# Fitting a minibinder to a Salinibacter epimerase, side chain by side chain

A phenylalanine sits on a strand of the nucleoside-diphosphate-sugar epimerase from Salinibacter ruber, between an available backbone edge and a loop bearing arginines. Our 63-residue starting minibinder reached it from two directions, with a strand paired along that edge and a helix lying against the loop. All structures and outcomes here were computed from models of the binding interface, and none was measured.

Target sequence: MRCSGELLAHTRFHYIYDITTHCLGFFTVYGPRQRPDLAIHKFARQLLTDQPITMYGDGTSSRDYTYVADIVDGIVLSLRRAKGLDDPEYEIINLGGSETTQLKDLISGIAEAMDIAPEIEQLPTQPGDVKRTYADISKARELLGYEPDTPIDEGLKKFADWVTAYYADRPVLEV

Starting binder: QDDDDRLAKKLEDAVWELVSPVLDGEPVPEDAADDWQNILGHSIIILADQDDDDRWWLDFPYR

In silico complex, binder last:
Amino acid sequence: MRCSGELLAHTRFHYIYDITTHCLGFFTVYGPRQRPDLAIHKFARQLLTDQPITMYGDGTSSRDYTYVADIVDGIVLSLRRAKGLDDPEYEIINLGGSETTQLKDLISGIAEAMDIAPEIEQLPTQPGDVKRTYADISKARELLGYEPDTPIDEGLKKFADWVTAYYADRPVLEV
Amino acid sequence: QDDDDRLAKKLEDAVWELVSPVLDGEPVPEDAADDWQNILGHSIIILADQDDDDRWWLDFPYR
């Protein structure tokens, strides 16, 4: 949840300057050209280097993983709505996907997409870990017509194709 | 269709440019809005932060 002080700072554009403001939220963005230290690219590097994937907890924690093109679609829809308004508005809008994915299923999904059998090293849950994150995208659907259309298995295939080509002619650094 | 694919890649790269510095604890680059203005043809201001639930917020005050 956003800090209330940060929310107050961002709302002043709407209430002081009469400017439409959309605060667009998402959890984990993934897809081609994702940085190598972010979760799904990091798992791919571990698979390619025969390193165990470190799984904190029993893998039942769930997160919203959103394909990068769906985030782009949401931002474009946000701009289109803002351009069409006569009166300014302030809206906090989640852009995530419509579903969450358990960590163990994410790991098996990327491993299957890359056709590499994973080795799992399970570690205790870290302090402060959240068991589940999710985004209620009802507002994005209603206000923007936002419809994320990349299921996790399809997005992981696209990522796997990209990451395999990316490392075909360059070294994979261990995590 | 090919023009759509090129636009999509530019927008994806703009998303990565916004998200990557914040993941390192860096502020959003001061000229990030120029990339979005060049791609989308509109003046915007972009602010980004991450909350306690690892959620990213991109705030778009549309001028």

That phenylalanine is the target's F26, and the arginines are its R33 and R35. Nearby, a target helix presents V68, V72, I75 and L79. In each trial, a script made substitutions in the best design so far, called the parent.

## Trial 1: E12D and D51E

Swapping these two acids was predicted to make the design bind worse. In the parent, E12 on the binder's first helix formed a salt bridge with the target's R33 and rested against V68, while D51 on the first strand touched the target's M1. Aspartate has a shorter reach than glutamate and might struggle to serve both partners of E12. However, the variant had no reliable pose, and neither substitution was tested alone. The starting design remained the parent.

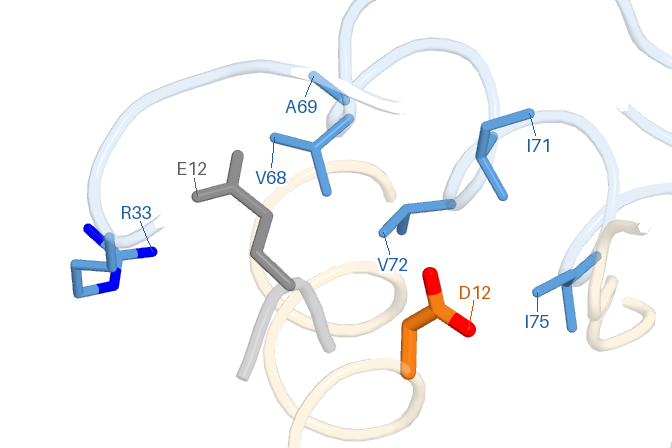
E12D laid onto the parent's pose near the target's R33 and V68, with the old side chain gray, the new one orange and target residues blue. In every panel, a dashed line is a polar contact in that particular model; only those that persist from model to model count as bonds in the text.

## Trial 2: F60L and P61I

Together, F60L and P61I were predicted to stabilize the complex. Both lie on the binder's second strand, which pairs with the target. L60 kept the backbone hydrogen bonding to the target's H22 and the packing against L24. It gave up phenylalanine's contact with I75, which the binder's L58 picked up. Position 61 moved from the target's F13 to T21.

Branched isoleucine generally suits a strand better than proline, and leucine may have fitted more easily at 60, but the credit cannot be divided. Although the binder's S20 and H42 lost hydrogen bonds to R35 and K83, both substitutions were carried forward.

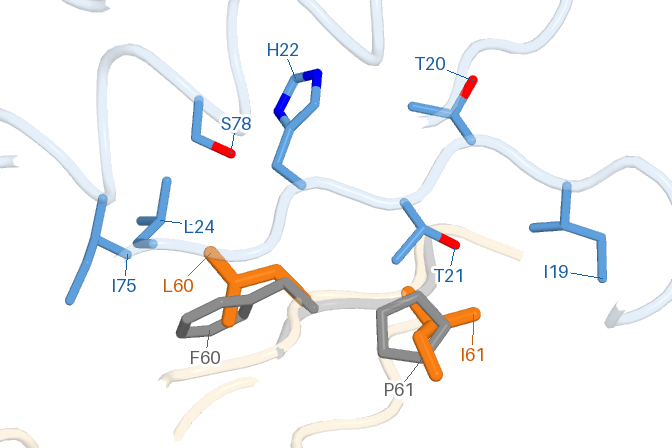
F60L and P61I beside the target's T21, H22, L24 and I75.

## Trial 3: D54P

D54P was predicted to bind far worse and was dropped. The binder's D54, at the start of the second strand, had formed a salt bridge with the target's R63. Proline removes the charge and restricts the backbone just ahead of the paired segment. Either could matter, and the variant gave no trustworthy pose to distinguish them.

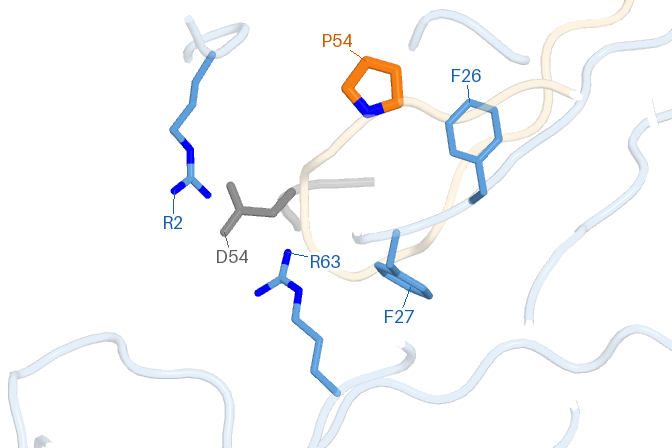
D54P laid onto the parent's pose, near the target's F26, F27 and R63.

## Trial 4: D52E and L60D

This pair was predicted to destabilize the complex severely. The binder's D52 sat in a loop with no steady target contact, whereas L60 lay against the target's L24. That makes L60D the likelier cause, since a carboxylate is costly to bury against a hydrophobic side chain. With two substitutions and no dependable pose, this remains an inference. The parent stood.

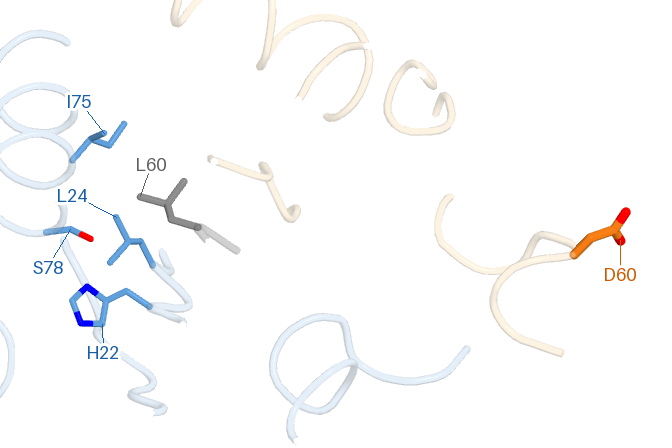
L60D laid onto the parent's pose, among the target's H22, L24, I75 and S78.

## Trial 5: W16Q

With W16Q, predicted binding was worse. The tryptophan on the binder's first helix had packed against the target's V29, Y30, G31, R33, Q34 and V68, and hydrogen-bonded to the backbone of P32. Glutamine kept only V68. The pose shifted, and the binder's K9 and H42 lost touch with R33 and L79. Glutamine can donate a hydrogen bond too, but it apparently could not replace the broad ring that filled this part of the site. W16 stayed.

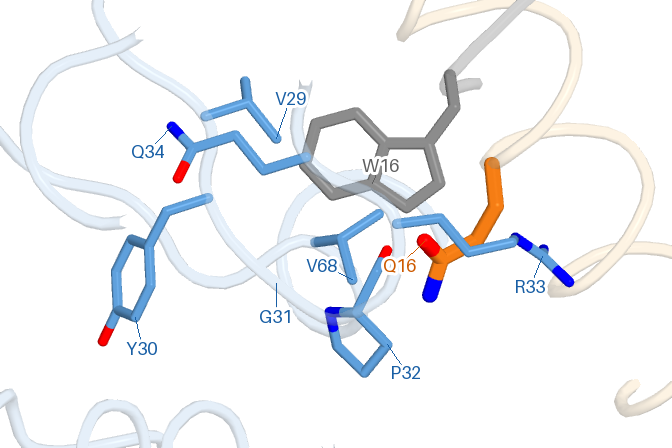
W16Q beside the target's V29 to Q34 and V68.

## Trial 6: Y62E

Y62E was predicted to weaken binding greatly. At the end of the binder's second strand, Y62 had paired with the backbone of the target's T20 and packed against T20, H22, S78, L79 and A82. It also hydrogen-bonded to S78 and the backbone of L79. No reliable pose emerged for glutamate, which probably offered too little nonpolar surface and put a charge where the ring had been. Tyrosine was retained.

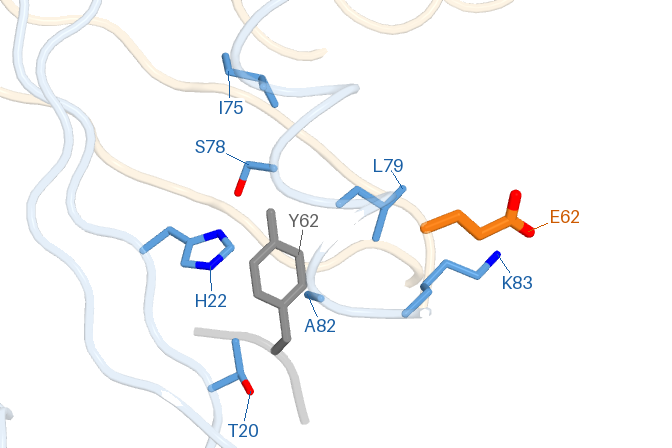
Y62E laid onto the parent's pose, near the target's T20, H22, S78, L79 and A82.

## Trial 7: L60W and I61A

The design carrying L60W and I61A was predicted to bind far worse. In the parent, these strand residues touched the target's L24 and T21, respectively. Tryptophan may be too bulky for a space that had accepted leucine and phenylalanine, while alanine offers less packing and favors strands less than isoleucine. The variant could not be placed with confidence, so the cause stayed open. Neither substitution was kept.

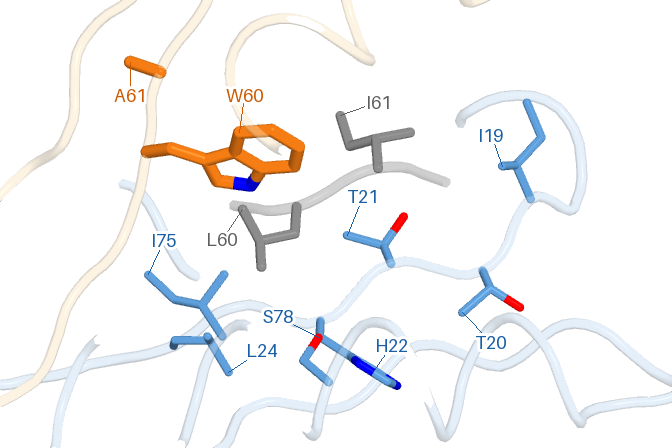
L60W and I61A laid onto the parent's pose, beside the target's T21, H22, L24 and I75.

## Trial 8: D53N and W57D

Combining D53N with W57D was predicted to destabilize the complex. The binder's loop residue D53 only grazed the target's F27 and R63, but W57 on the second strand covered C23, L24, G25 and I92. Glycine leaves room for a large ring to lie over a strand, and a small, charged aspartate would leave that surface uncovered. W57D is thus the stronger suspect, though it was not isolated and the pose was uncertain. The parent was unchanged.

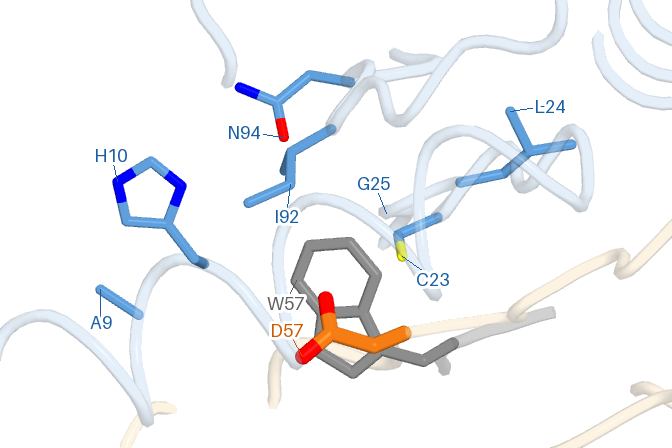
W57D near the target's C23, L24, G25 and I92.

## Trial 9: L58M and D59P

Predicted binding fell sharply with L58M and D59P. The binder's L58 had paired with the backbone of the target's L24 and touched I75, while D59 lay against C23. Methionine is a fairly mild replacement for leucine, whereas proline in the middle of a paired strand could distort the hydrogen bonding on either side. No convincing pose was available to check that explanation, and both substitutions were discarded.

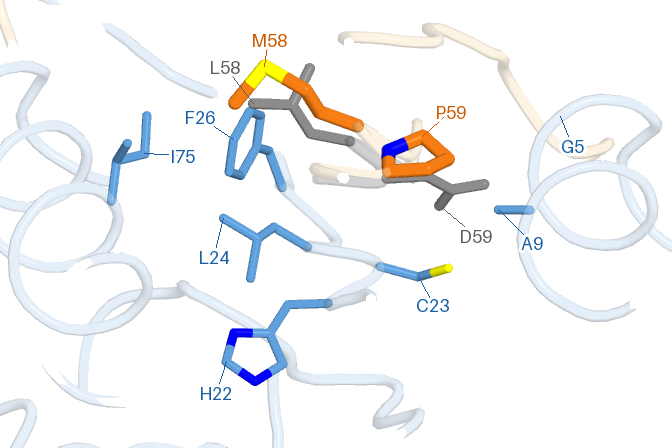
L58M and D59P along the target's H22, C23 and L24, with F26 and I75 nearby.

## Trial 10: L60Y

On its own, L60Y was predicted to bind far worse. The binder's L60 had paired with the target's H22 and packed against L24, and the tyrosine variant had no reliable pose. An aromatic ring alone is an unlikely explanation, because the starting design had phenylalanine here, albeit beside P61. The added hydroxyl may make the side chain too long or too polar for this space. Leucine stayed.

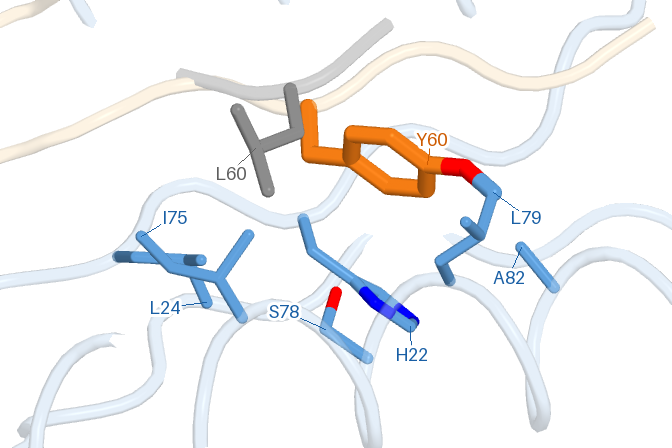
L60Y among the target's H22, L24, I75 and S78.

## Trial 11: K9D and R55P

These substitutions were predicted to destabilize the complex greatly. K9, on the binder's first helix, had leaned on the target's R33. R55, on the second strand, had lain across G25, F26 and F27 and hydrogen-bonded to N94. Aspartate might plausibly suit a neighboring arginine, whereas proline would remove the long reach of R55 and constrain the strand. Suspicion falls on R55P, but the pair was not separated and gave no dependable pose. Both were dropped.

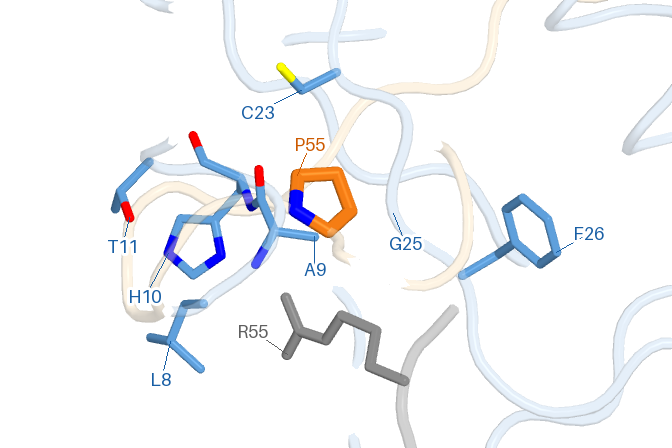
R55P laid onto the parent's pose, with target residues including C23, G25 and F26.

## Trial 12: L40G

L40G left predicted binding about the same. L40, on the binder's second helix, had touched the target's L79, and glycine made no steady contact. The binder's I44 took over at L79, and L11 reached I75, while W36 and L58 lost I75 and K9 lost R33. This rearrangement may have compensated for the missing side chain. With no clear gain, the parent kept L40.

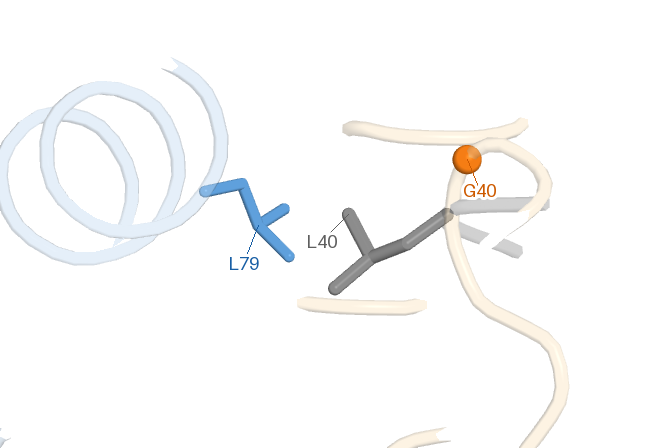
L40G opposite the target's L79.

## Trial 13: S20N

S20N was predicted to bind far better. In the parent, S20 on the binder's first helix simply rested against the target's R35. Asparagine kept that packing and restored a hydrogen bond involving backbone, a kind of contact with R35 last seen before trial 2. The binder's L23 also packed against R35, and W36 gained V72 and L79, while H42 lost L79 and I61 lost T21.

The larger polar side chain may have seated the helix better against the loop, although the local contacts only partly explain so large a gain. This variant became the parent.

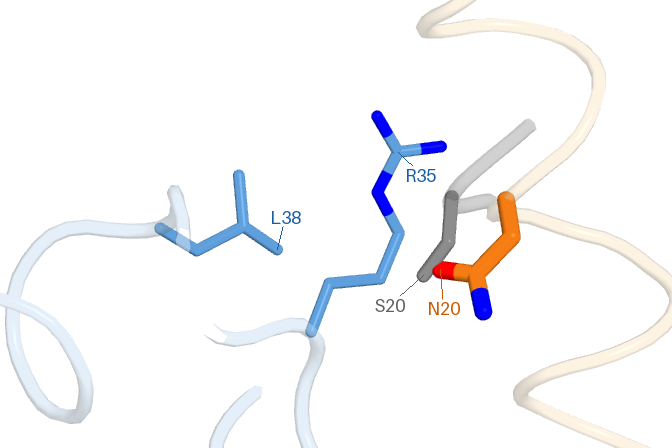
S20N beside the target's R35 and L38.

## Trial 14: R63K

Predicted binding was essentially unchanged by R63K. The binder's last residue only brushed the target's I19, whether as arginine or lysine. Exchanging positive side chains at the fringe of the interface probably gave the target little to distinguish. The arginine was kept.

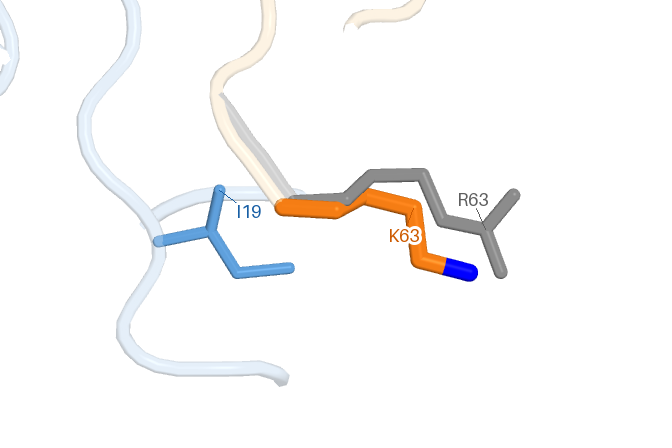
The binder's R63K beside the target's I19.

## Trial 15: V15L and Y62F

The variant with V15L and Y62F was predicted to bind worse. V15, on the binder's first helix, had touched the target's V68, I71 and V72, but leucine reached only I71. F62 preserved the backbone pairing with T20 and the ring's packing. Lacking a hydroxyl, it lost the hydrogen bonds to S78 and to the backbone of S78 and L79.

Elsewhere, the binder's V19 lost F26 and W36 lost V72 and L79, while E12, H42 and I61 gained contacts. Poorer helix packing and the missing hydroxyl could each have contributed. Neither substitution was carried forward.

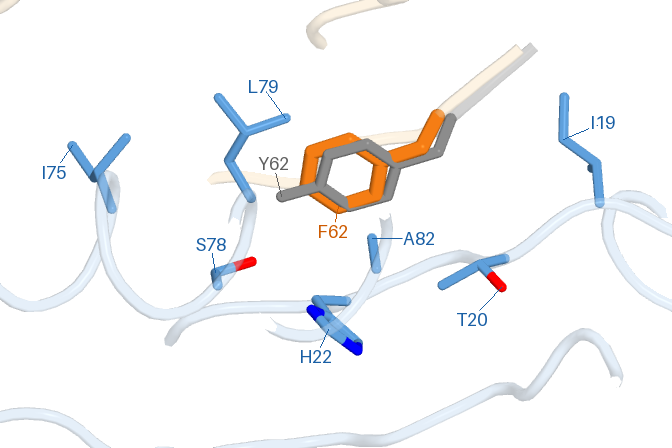
Y62F among the target's T20, H22, S78, L79 and A82.

## Trial 16: E12F and L23M

A large loss of stability was predicted for the complex with E12F and L23M, both on the binder's first helix. F12 still touched the target's V68 but could not form the salt bridge with R33. M23 kept L38 and lost R35. The binder's K9 also left R33, and V15 left V68 and I71.

New salt bridges from the binder's D4 to R80 and E17 to R33, and a hydrogen bond from N20 to the backbone of R33, apparently did not compensate. As in trial 1, position 12 did not change alone, so its share is uncertain. The parent stood.

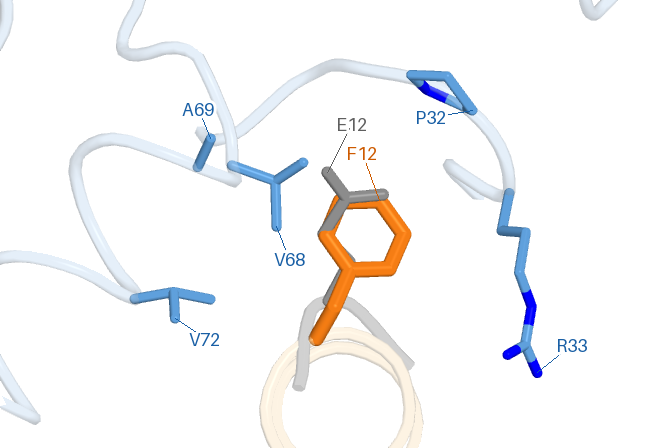
E12F near the target's R33, V68 and V72.

## The final design

The best design overall came from trial 13 and carried S20N, F60L and P61I. It was predicted to bind far better than the start, with a confidently modelled interface.

Final binder: QDDDDRLAKKLEDAVWELVNPVLDGEPVPEDAADDWQNILGHSIIILADQDDDDRWWLDLIYR

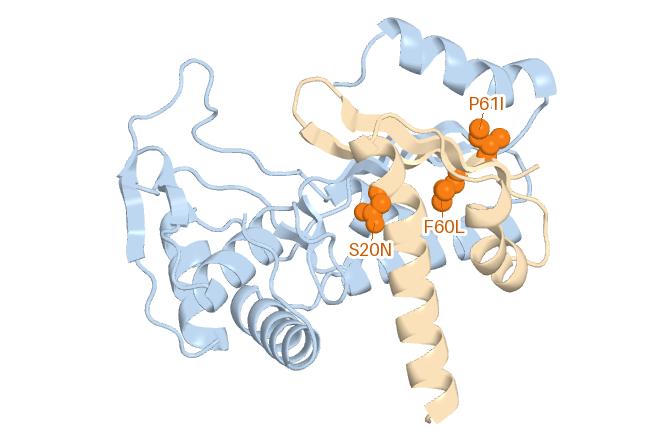
The final complex, with the target pale blue, the binder pale orange and the side chains that differ from the start as orange spheres.

## What this target wants

The predictions favor a binder strand paired with the target's T20, H22, L24 and F26. Binder position 60 suits a medium-sized hydrophobic residue, with leucine alongside I61 the best combination tried. Position 62 suits tyrosine, whose ring packs while its hydroxyl can bond to the target's helix. R55 and W57 cover the surface around the target's G25, though the evidence for each comes from paired substitutions.

On the binder's first helix, the models favor a large aromatic at 16 and asparagine at 20, facing the target's arginine-bearing loop. More tentatively, they favor glutamate at 12 for R33, compact valine at 15 and leucine at 23. Binder positions 40 and 63 tolerated the replacements tried.

The predictions argue against proline at binder positions 54, 55 and 59, against acids at 57, 60 and 62, and against tyrosine or tryptophan at 60. Of these warnings, only D54P, L60Y and Y62E rest on single substitutions.